Side-chain changes in a nanobody against a DUF5348 protein

The target was a DUF5348 domain-containing protein from Turicibacter.

Target sequence: MLTLRYNPASERYDCYDNGEYVSTLTCGTRFNLYADDEDIFVAGRIEHHNVNGYYFICHEGYVTYLYSEMQGTLS

Starting nanobody, numbered sequentially along the chain: QVQLQESGGGLVQAGGSLRLSCAASGRLDKTTILGWYRQAPGKERELVATIAQINVKNYADSVRGRFTIARDNAKNTVYLQMNSLNPEDTAVYYCNALIMIIGRDEEYDYWGQGTQVTVSS

Structure prediction before any mutation:
Amino acid sequence: MLTLRYNPASERYDCYDNGEYVSTLTCGTRFNLYADDEDIFVAGRIEHHNVNGYYFICHEGYVTYLYSEMQGTLS
Amino acid sequence: QVQLQESGGGLVQAGGSLRLSCAASGRLDKTTILGWYRQAPGKERELVATIAQINVKNYADSVRGRFTIARDNAKNTVYLQMNSLNPEDTAVYYCNALIMIIGRDEEYDYWGQGTQVTVSS
Repeated sequence: MLTLRYNPASERYDCYDNGEYVSTLTCGTRFNLYADDEDIFVAGRIEHHNVNGYYFICHEGYVTYLYSEMQGTLS
Repeated sequence: QVQLQESGGGLVQAGGSLRLSCAASGRLDKTTILGWYRQAPGKERELVATIAQINVKNYADSVRGRFTIARDNAKNTVYLQMNSLNPEDTAVYYCNALIMIIGRDEEYDYWGQGTQVTVSS
């Protein structure tokens, strides 16, 4: 399970696995977002919006903005 | 256009609970994020909680564990359950709908008129 952490130097979200850096999210990166209240993963991708920054969009078109401490897996 | 109507505010003693409701009129796009913000006198408006249509939620640190956001998509309504209230939670609470326009680098905000929450000691 990866955890997202905002990096202000790059203005991007980094993925960490148990405190160890794994990768940085970029546009088009496939991602499975963990919805913890539902205990499910939602498949989608990372994209960028010039007004609001990086966001997640699932295959059906639902979105959320990213924030630190979000969890998920890389596809 | 989206219109938002808050209800459920009022006066409550410290340690008490309130449930805020926000009914949205019109059809919400898939790119809509619903939320609650609050503004105390002399302070800037601050985030309280947000919820995406895929049920992903975010909370301000000051309310995490005490407040719960939920939505009923069939009713276009978002709720904020506020427990363990303290006087620092006193503010006008605003419902918000943020709609991202994919491909145009635009977004639109819609705000309710606000509902007063007052927590007395």

All structures and binding outcomes described here were computed predictions, not measurements.

The first candidate, T31I+N58D, reduced predicted binding relative to the starting design, which remained the parent (the best design so far). In the parent, binder T31 in CDR1 rested against target V63, and binder N58 in CDR2 against target Y67. The mutant could not be placed reliably, leaving open whether the added bulk or the new charge was responsible.

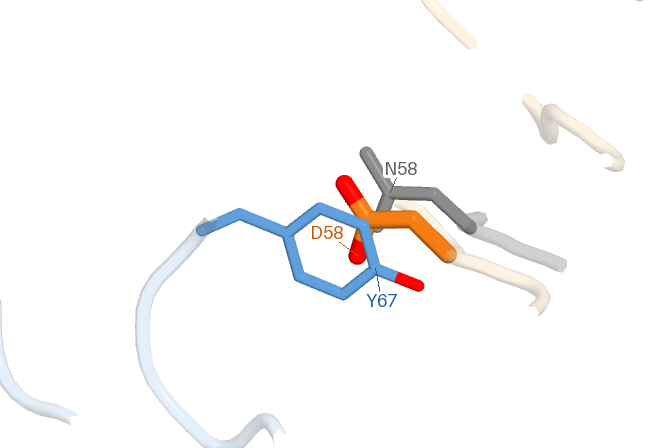
Binder N58D beside target Y67, with the old side chain gray, the new one orange and the target blue. The close-ups each come from a single predicted structure, whose polar contacts are dashed; some don't hold up in repeat predictions, and the text doesn't count them.

With I54M+E107T, predicted binding was essentially unchanged, and the parent was kept. Like isoleucine, binder M54 lay against target F56 and Y62, but it also reached V63 and T64. In CDR3, binder E107 had contacted target V51 and hydrogen-bonded to N52, whereas the shorter threonine only grazed them. The two effects may have cancelled.

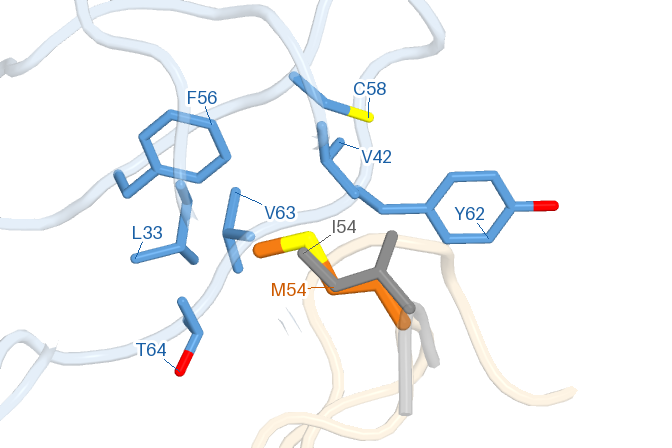
Binder I54M among target F56, Y62, V63 and T64.

A52S+E107D gave a predicted gain and became the new parent. Binder S52 added a hydroxyl while staying against target T64. Binder D107, one carbon shorter than glutamate, kept the charge and the hydrogen bond to target N52 but no longer leaned on V51. These contacts did not explain the gain, and neither mutation was tested alone.

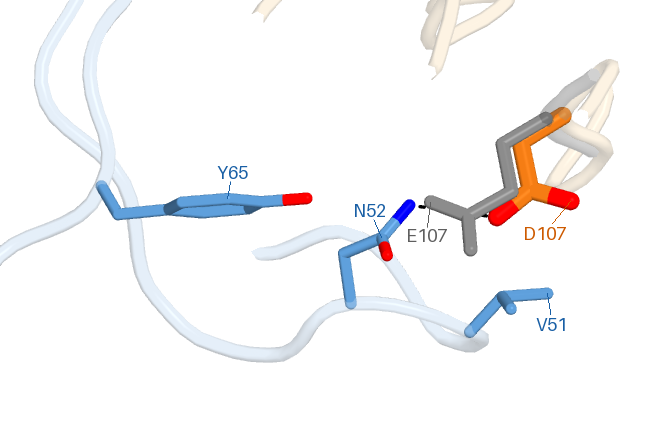
Binder E107D near target V51, N52 and Y65.

S52L+E106V was predicted to destabilize the complex severely and was discarded. No dependable binding arrangement emerged. Binder E106 had bonded to target H49 through its backbone, which valine could in principle also do. The likelier problem was therefore fitting a leucine where the small binder S52 had met target T64.

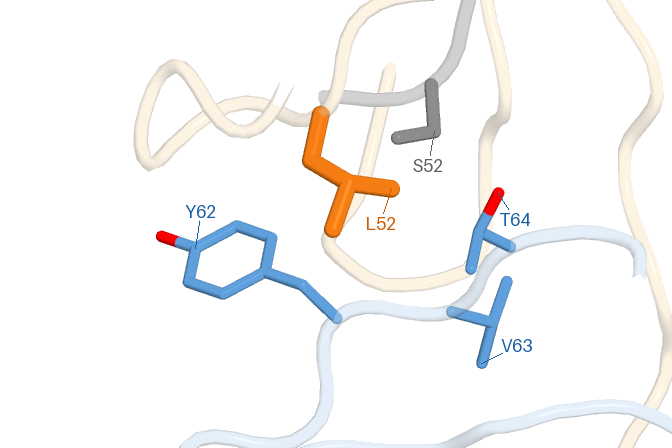
Binder S52L beside target Y62, V63 and T64.

Predicted affinity decreased with T31V+K57R, so the parent stood. Binder R57 kept lysine's salt bridge to target D37, added another to E38, and made a backbone hydrogen bond to Y67. However, binder V31 lost threonine's contact with target V63, and neighboring binder K30 lost its contacts with target E60, G61 and Y62. A loosened CDR1 probably outweighed the extra charge pairing.

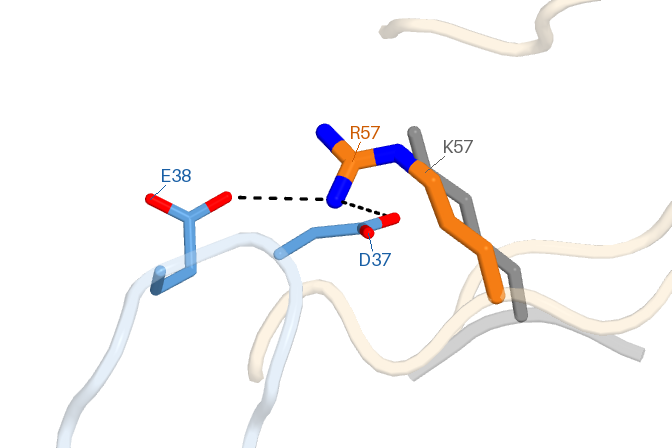
Binder K57R with target D37 and E38.

T31N+I102L also produced a predicted loss and was dropped. Binder L102 sat against target Y55 as isoleucine had, but binder N31 only brushed target V63, and the backbone hydrogen bond from binder I101 to target H49 disappeared. A polar amide may have suited valine's nonpolar surface less well than threonine did, although either loop could have been responsible.

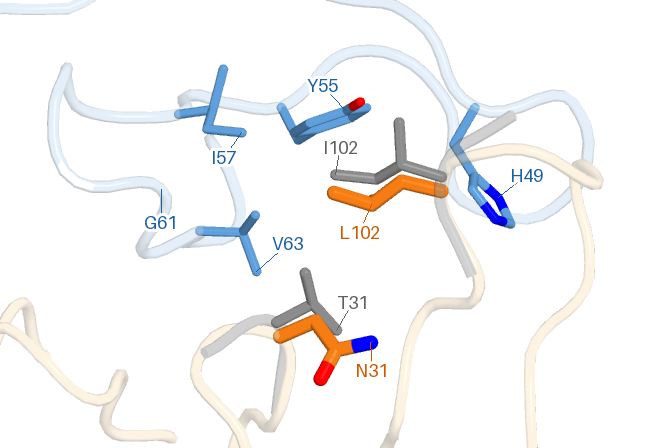
Binder I102L and T31N with target H49, Y55 and V63.

I33F+S52D sharply reduced predicted binding and was rejected, with no reliable complex to inspect. In the parent, binder I33 covered target V63, T64 and Y65, and binder S52 also met T64. An aromatic ring could have crowded this patch, while aspartate would have brought a charge that is costly to bury without a partner.

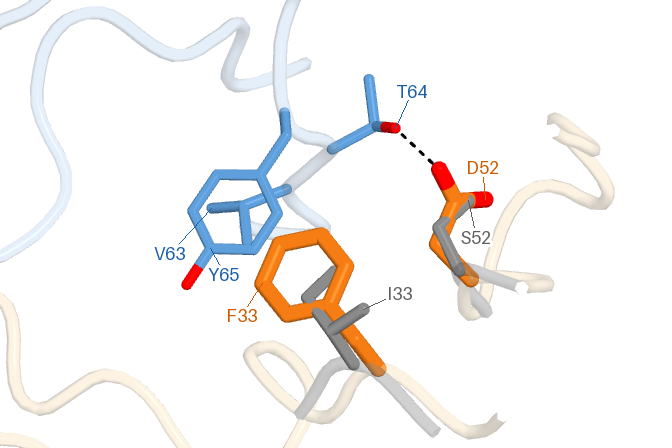
Binder I33F and S52D against target V63, T64 and Y65.

For T31I+S52T the predicted loss was again large, and the parent was retained. The binder could not be positioned with confidence. Both mutations enlarged side chains that had touched adjacent target residues, V63 and T64. Even one extra methyl at binder position 52 may have been too much, but T31I had already appeared in another candidate that could not be placed.

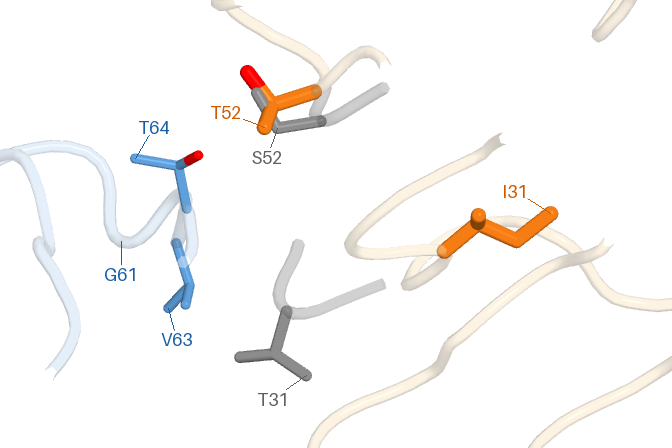
Binder S52T and T31I near target G61, V63 and T64.

I33V+D105E left predicted binding about the same and was not adopted. The smaller binder V33 retained target Y65 but gave up V63 and T64, while binder E105 touched and hydrogen-bonded to target N50 just as aspartate had. Elsewhere, target Y67 exchanged a hydrogen bond with binder T50 for one with the backbone of binder K57, and binder I102 left target Y55. The interface apparently tolerated some lost packing.

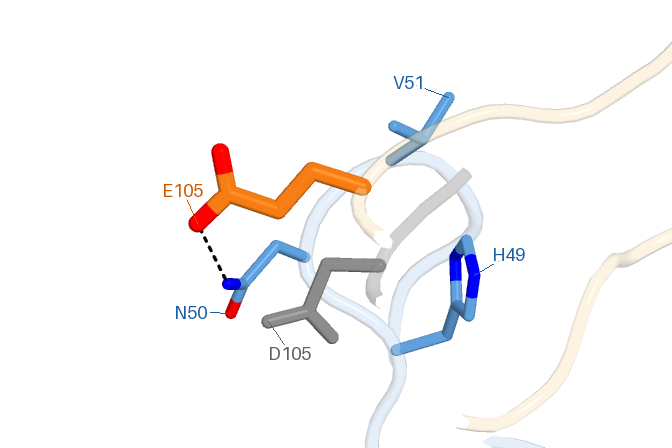
Binder D105E beside target H49, N50 and V51.

With I54Q+M100Y, predicted affinity decreased steeply, and neither mutation was kept. The model found no convincing placement. Glutamine would have set a polar amide against target F56 and Y62, aromatic rings well matched to isoleucine. Tyrosine put a rigid ring where the flexible binder M100 had fitted among target H49, N52, Y55 and Y65. Either could have contributed.

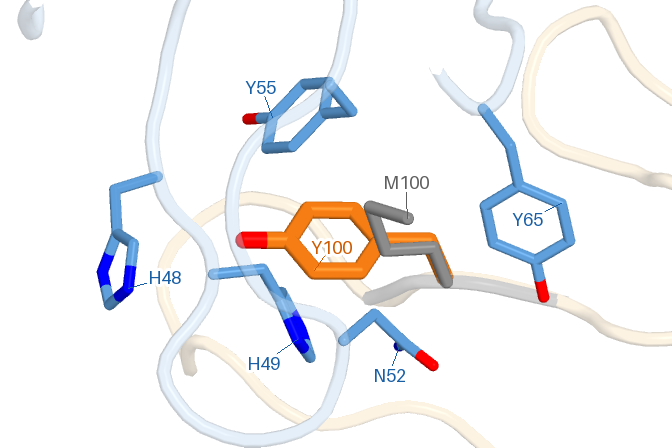
Binder M100Y laid onto the parent's pose, among target H49, N52, Y55 and Y65.

I54W+I101M was predicted to destabilize the complex greatly and was set aside, likewise without a trustworthy structure. Binder I101 had bonded to target H49 through its backbone, which methionine shares. Suspicion thus fell more on tryptophan, which is hydrophobic but was perhaps too large for the space beside target F56 and Y62.

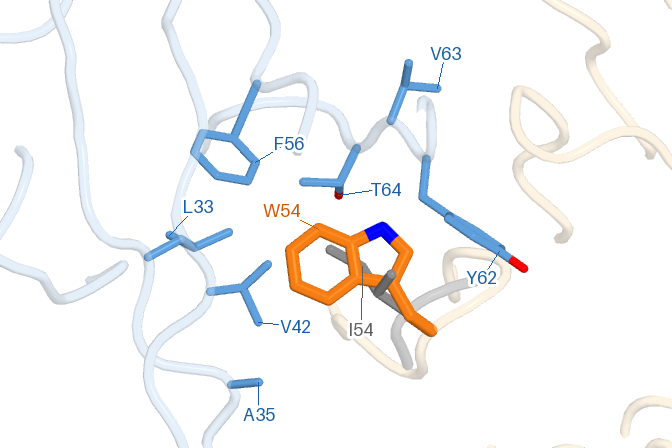
Binder I54W among target L33, V42, F56 and Y62.

K30R+I33F reduced predicted binding, leaving the parent in place. Binder R30 preserved lysine's contacts, including hydrogen bonds to the backbones of target E60 and V63, and added packing against E60. Binder F33 still covered target V63, T64 and Y65, so the contacts offered no clear cause. Because phenylalanine was accommodated here, S52D became the stronger suspect in the earlier I33F+S52D candidate.

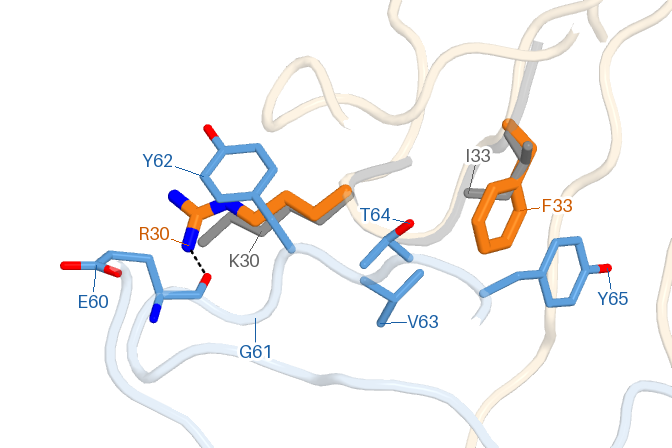
Binder K30R and I33F along target E60 through Y65.

A predicted loss followed I33M+M100Y, which was not carried forward. Binder M33 kept target T64 and Y65 but released V63, which binder Y100 reached while retaining methionine's partners. Binder S52 gained a hydrogen bond to target T64, and binder T50 lost its bond to target Y67. No single cause stood out. Still, tyrosine could fit at position 100, which pointed toward I54Q in the larger loss of I54Q+M100Y.

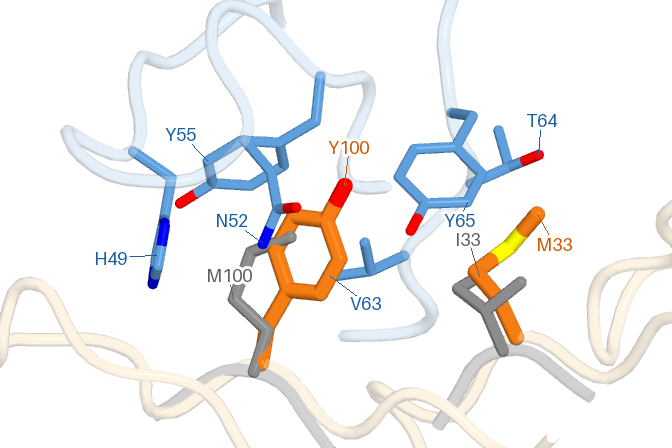
Binder M100Y and I33M with target H49, Y55, V63 and Y65.

L98N+I102L improved predicted binding and became the parent, adding to A52S+E107D. Binder L98 had simply rested on target Y65, whereas asparagine hydrogen-bonded to it. Binder L102 stayed against target Y55, and binder D107 traded its bond to target N52 for packing against V51. Tyrosine can accept polar as well as nonpolar partners, so the new bond was a plausible source of the gain, although L98N was never tested alone.

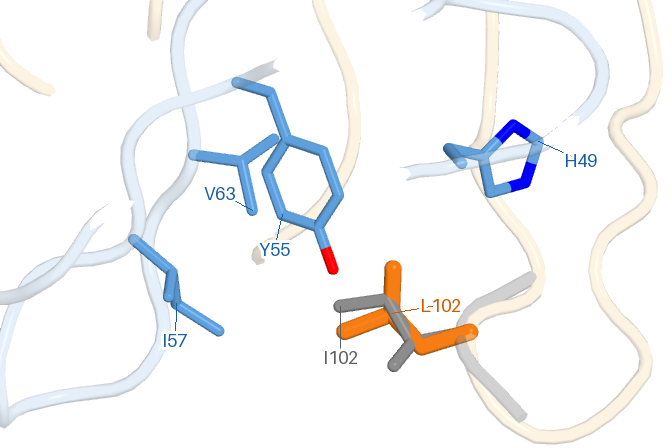
Binder I102L near target H49, Y55, I57 and V63.

Against this new parent, N58D+D105L decreased predicted affinity and was rejected. Binder D58 lay against target Y67 as asparagine had. Binder L105 still touched target N50 but could not make aspartate's hydrogen bonds to that residue's side chain and backbone. Losing them probably mattered, though the charge at position 58 could also have contributed.

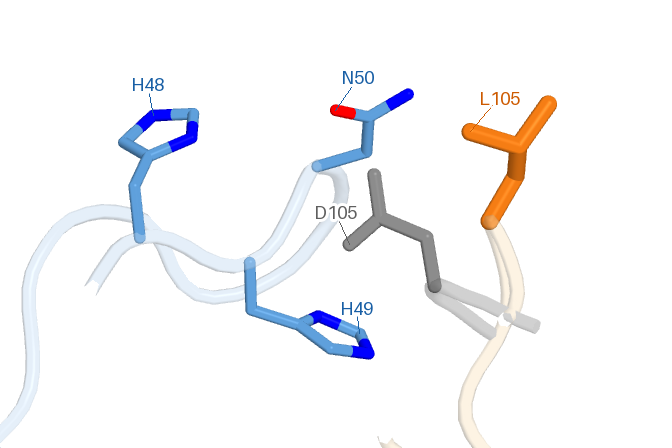
Binder D105L beside target H48, H49 and N50.

T31S+K57S made no appreciable difference to predicted binding, and the parent stayed. Binder S31 maintained the contact with target V63. Binder S57 replaced the salt bridge to target D37 with a hydrogen bond, and its backbone bonded to target Y67. A positive charge therefore seemed dispensable there when other polar contacts took its place.

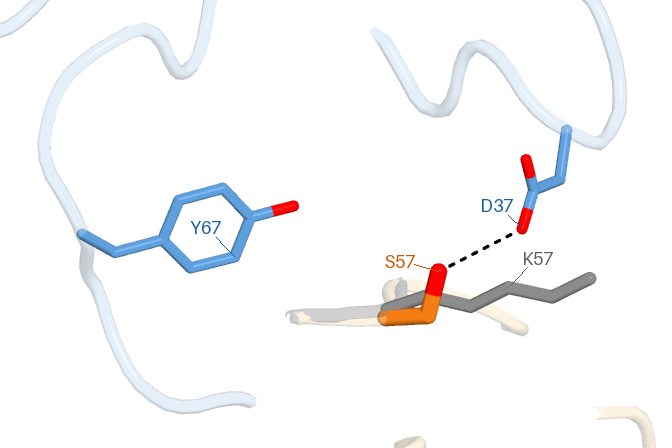
Binder K57S with target D37 and Y67.

T31S+D107L was predicted to destabilize the complex and was not kept. Binder S31 again met target V63, and binder L107 touched target H49 in addition to V51. Binder N98 gained a bond to target N52, while target V63 lost binder I33 and gained binder L102. Since T31S had been tolerated in the previous pairing, the likelier cause was a nonpolar leucine in a largely polar neighborhood, though the contacts did not establish this.

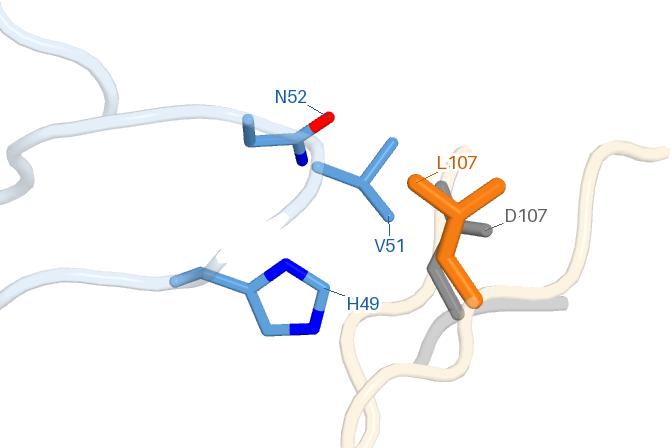
Binder D107L near target H49, V51 and N52.

The best design overall was A52S+L98N+I102L+E107D. Its predicted binding was greatly improved over the start, and its interface was modelled with moderate confidence.

Final sequence: QVQLQESGGGLVQAGGSLRLSCAASGRLDKTTILGWYRQAPGKERELVATISQINVKNYADSVRGRFTIARDNAKNTVYLQMNSLNPEDTAVYYCNANIMILGRDEDYDYWGQGTQVTVSS

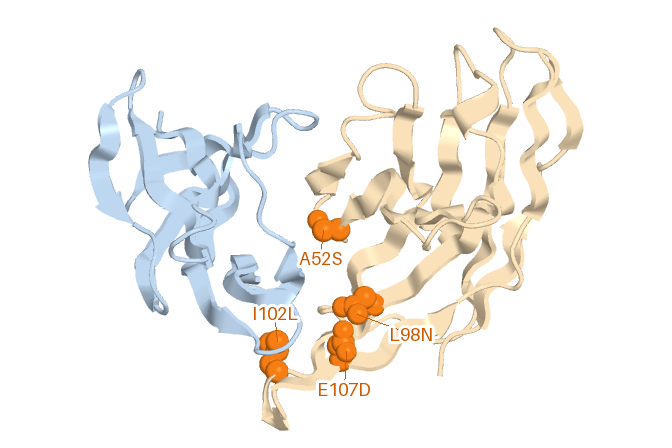
The whole final complex, with the target pale blue, the binder pale orange and the side chains of A52S+L98N+I102L+E107D as orange spheres.

Taken together, the predictions favored a binder that covered target E60 through Y65 without added bulk. That meant binder K30 bonding to the target backbone, threonine or serine at 31, isoleucine or valine at 33, a very small residue at 52, and isoleucine or methionine at 54 against target F56 and Y62. Binder N55 and a lysine or serine at 57 supplied polar partners for target E38 and D37. In CDR3, the favored design combined nonpolar M100 and L102 against target Y55 with N98 bonding to target Y65, an acidic residue at 105 bonding to target N50, and aspartate at 107.

The predictions disfavored candidates with anything larger than serine at binder position 52, glutamine or tryptophan at 54, isoleucine, valine or asparagine at 31, phenylalanine or methionine at 33, aspartate at 58, tyrosine at 100, or leucine at 105 or 107. Because mutations always came in pairs, these preferences were inferences, but matching size and polarity appeared to matter more than simply adding contacts.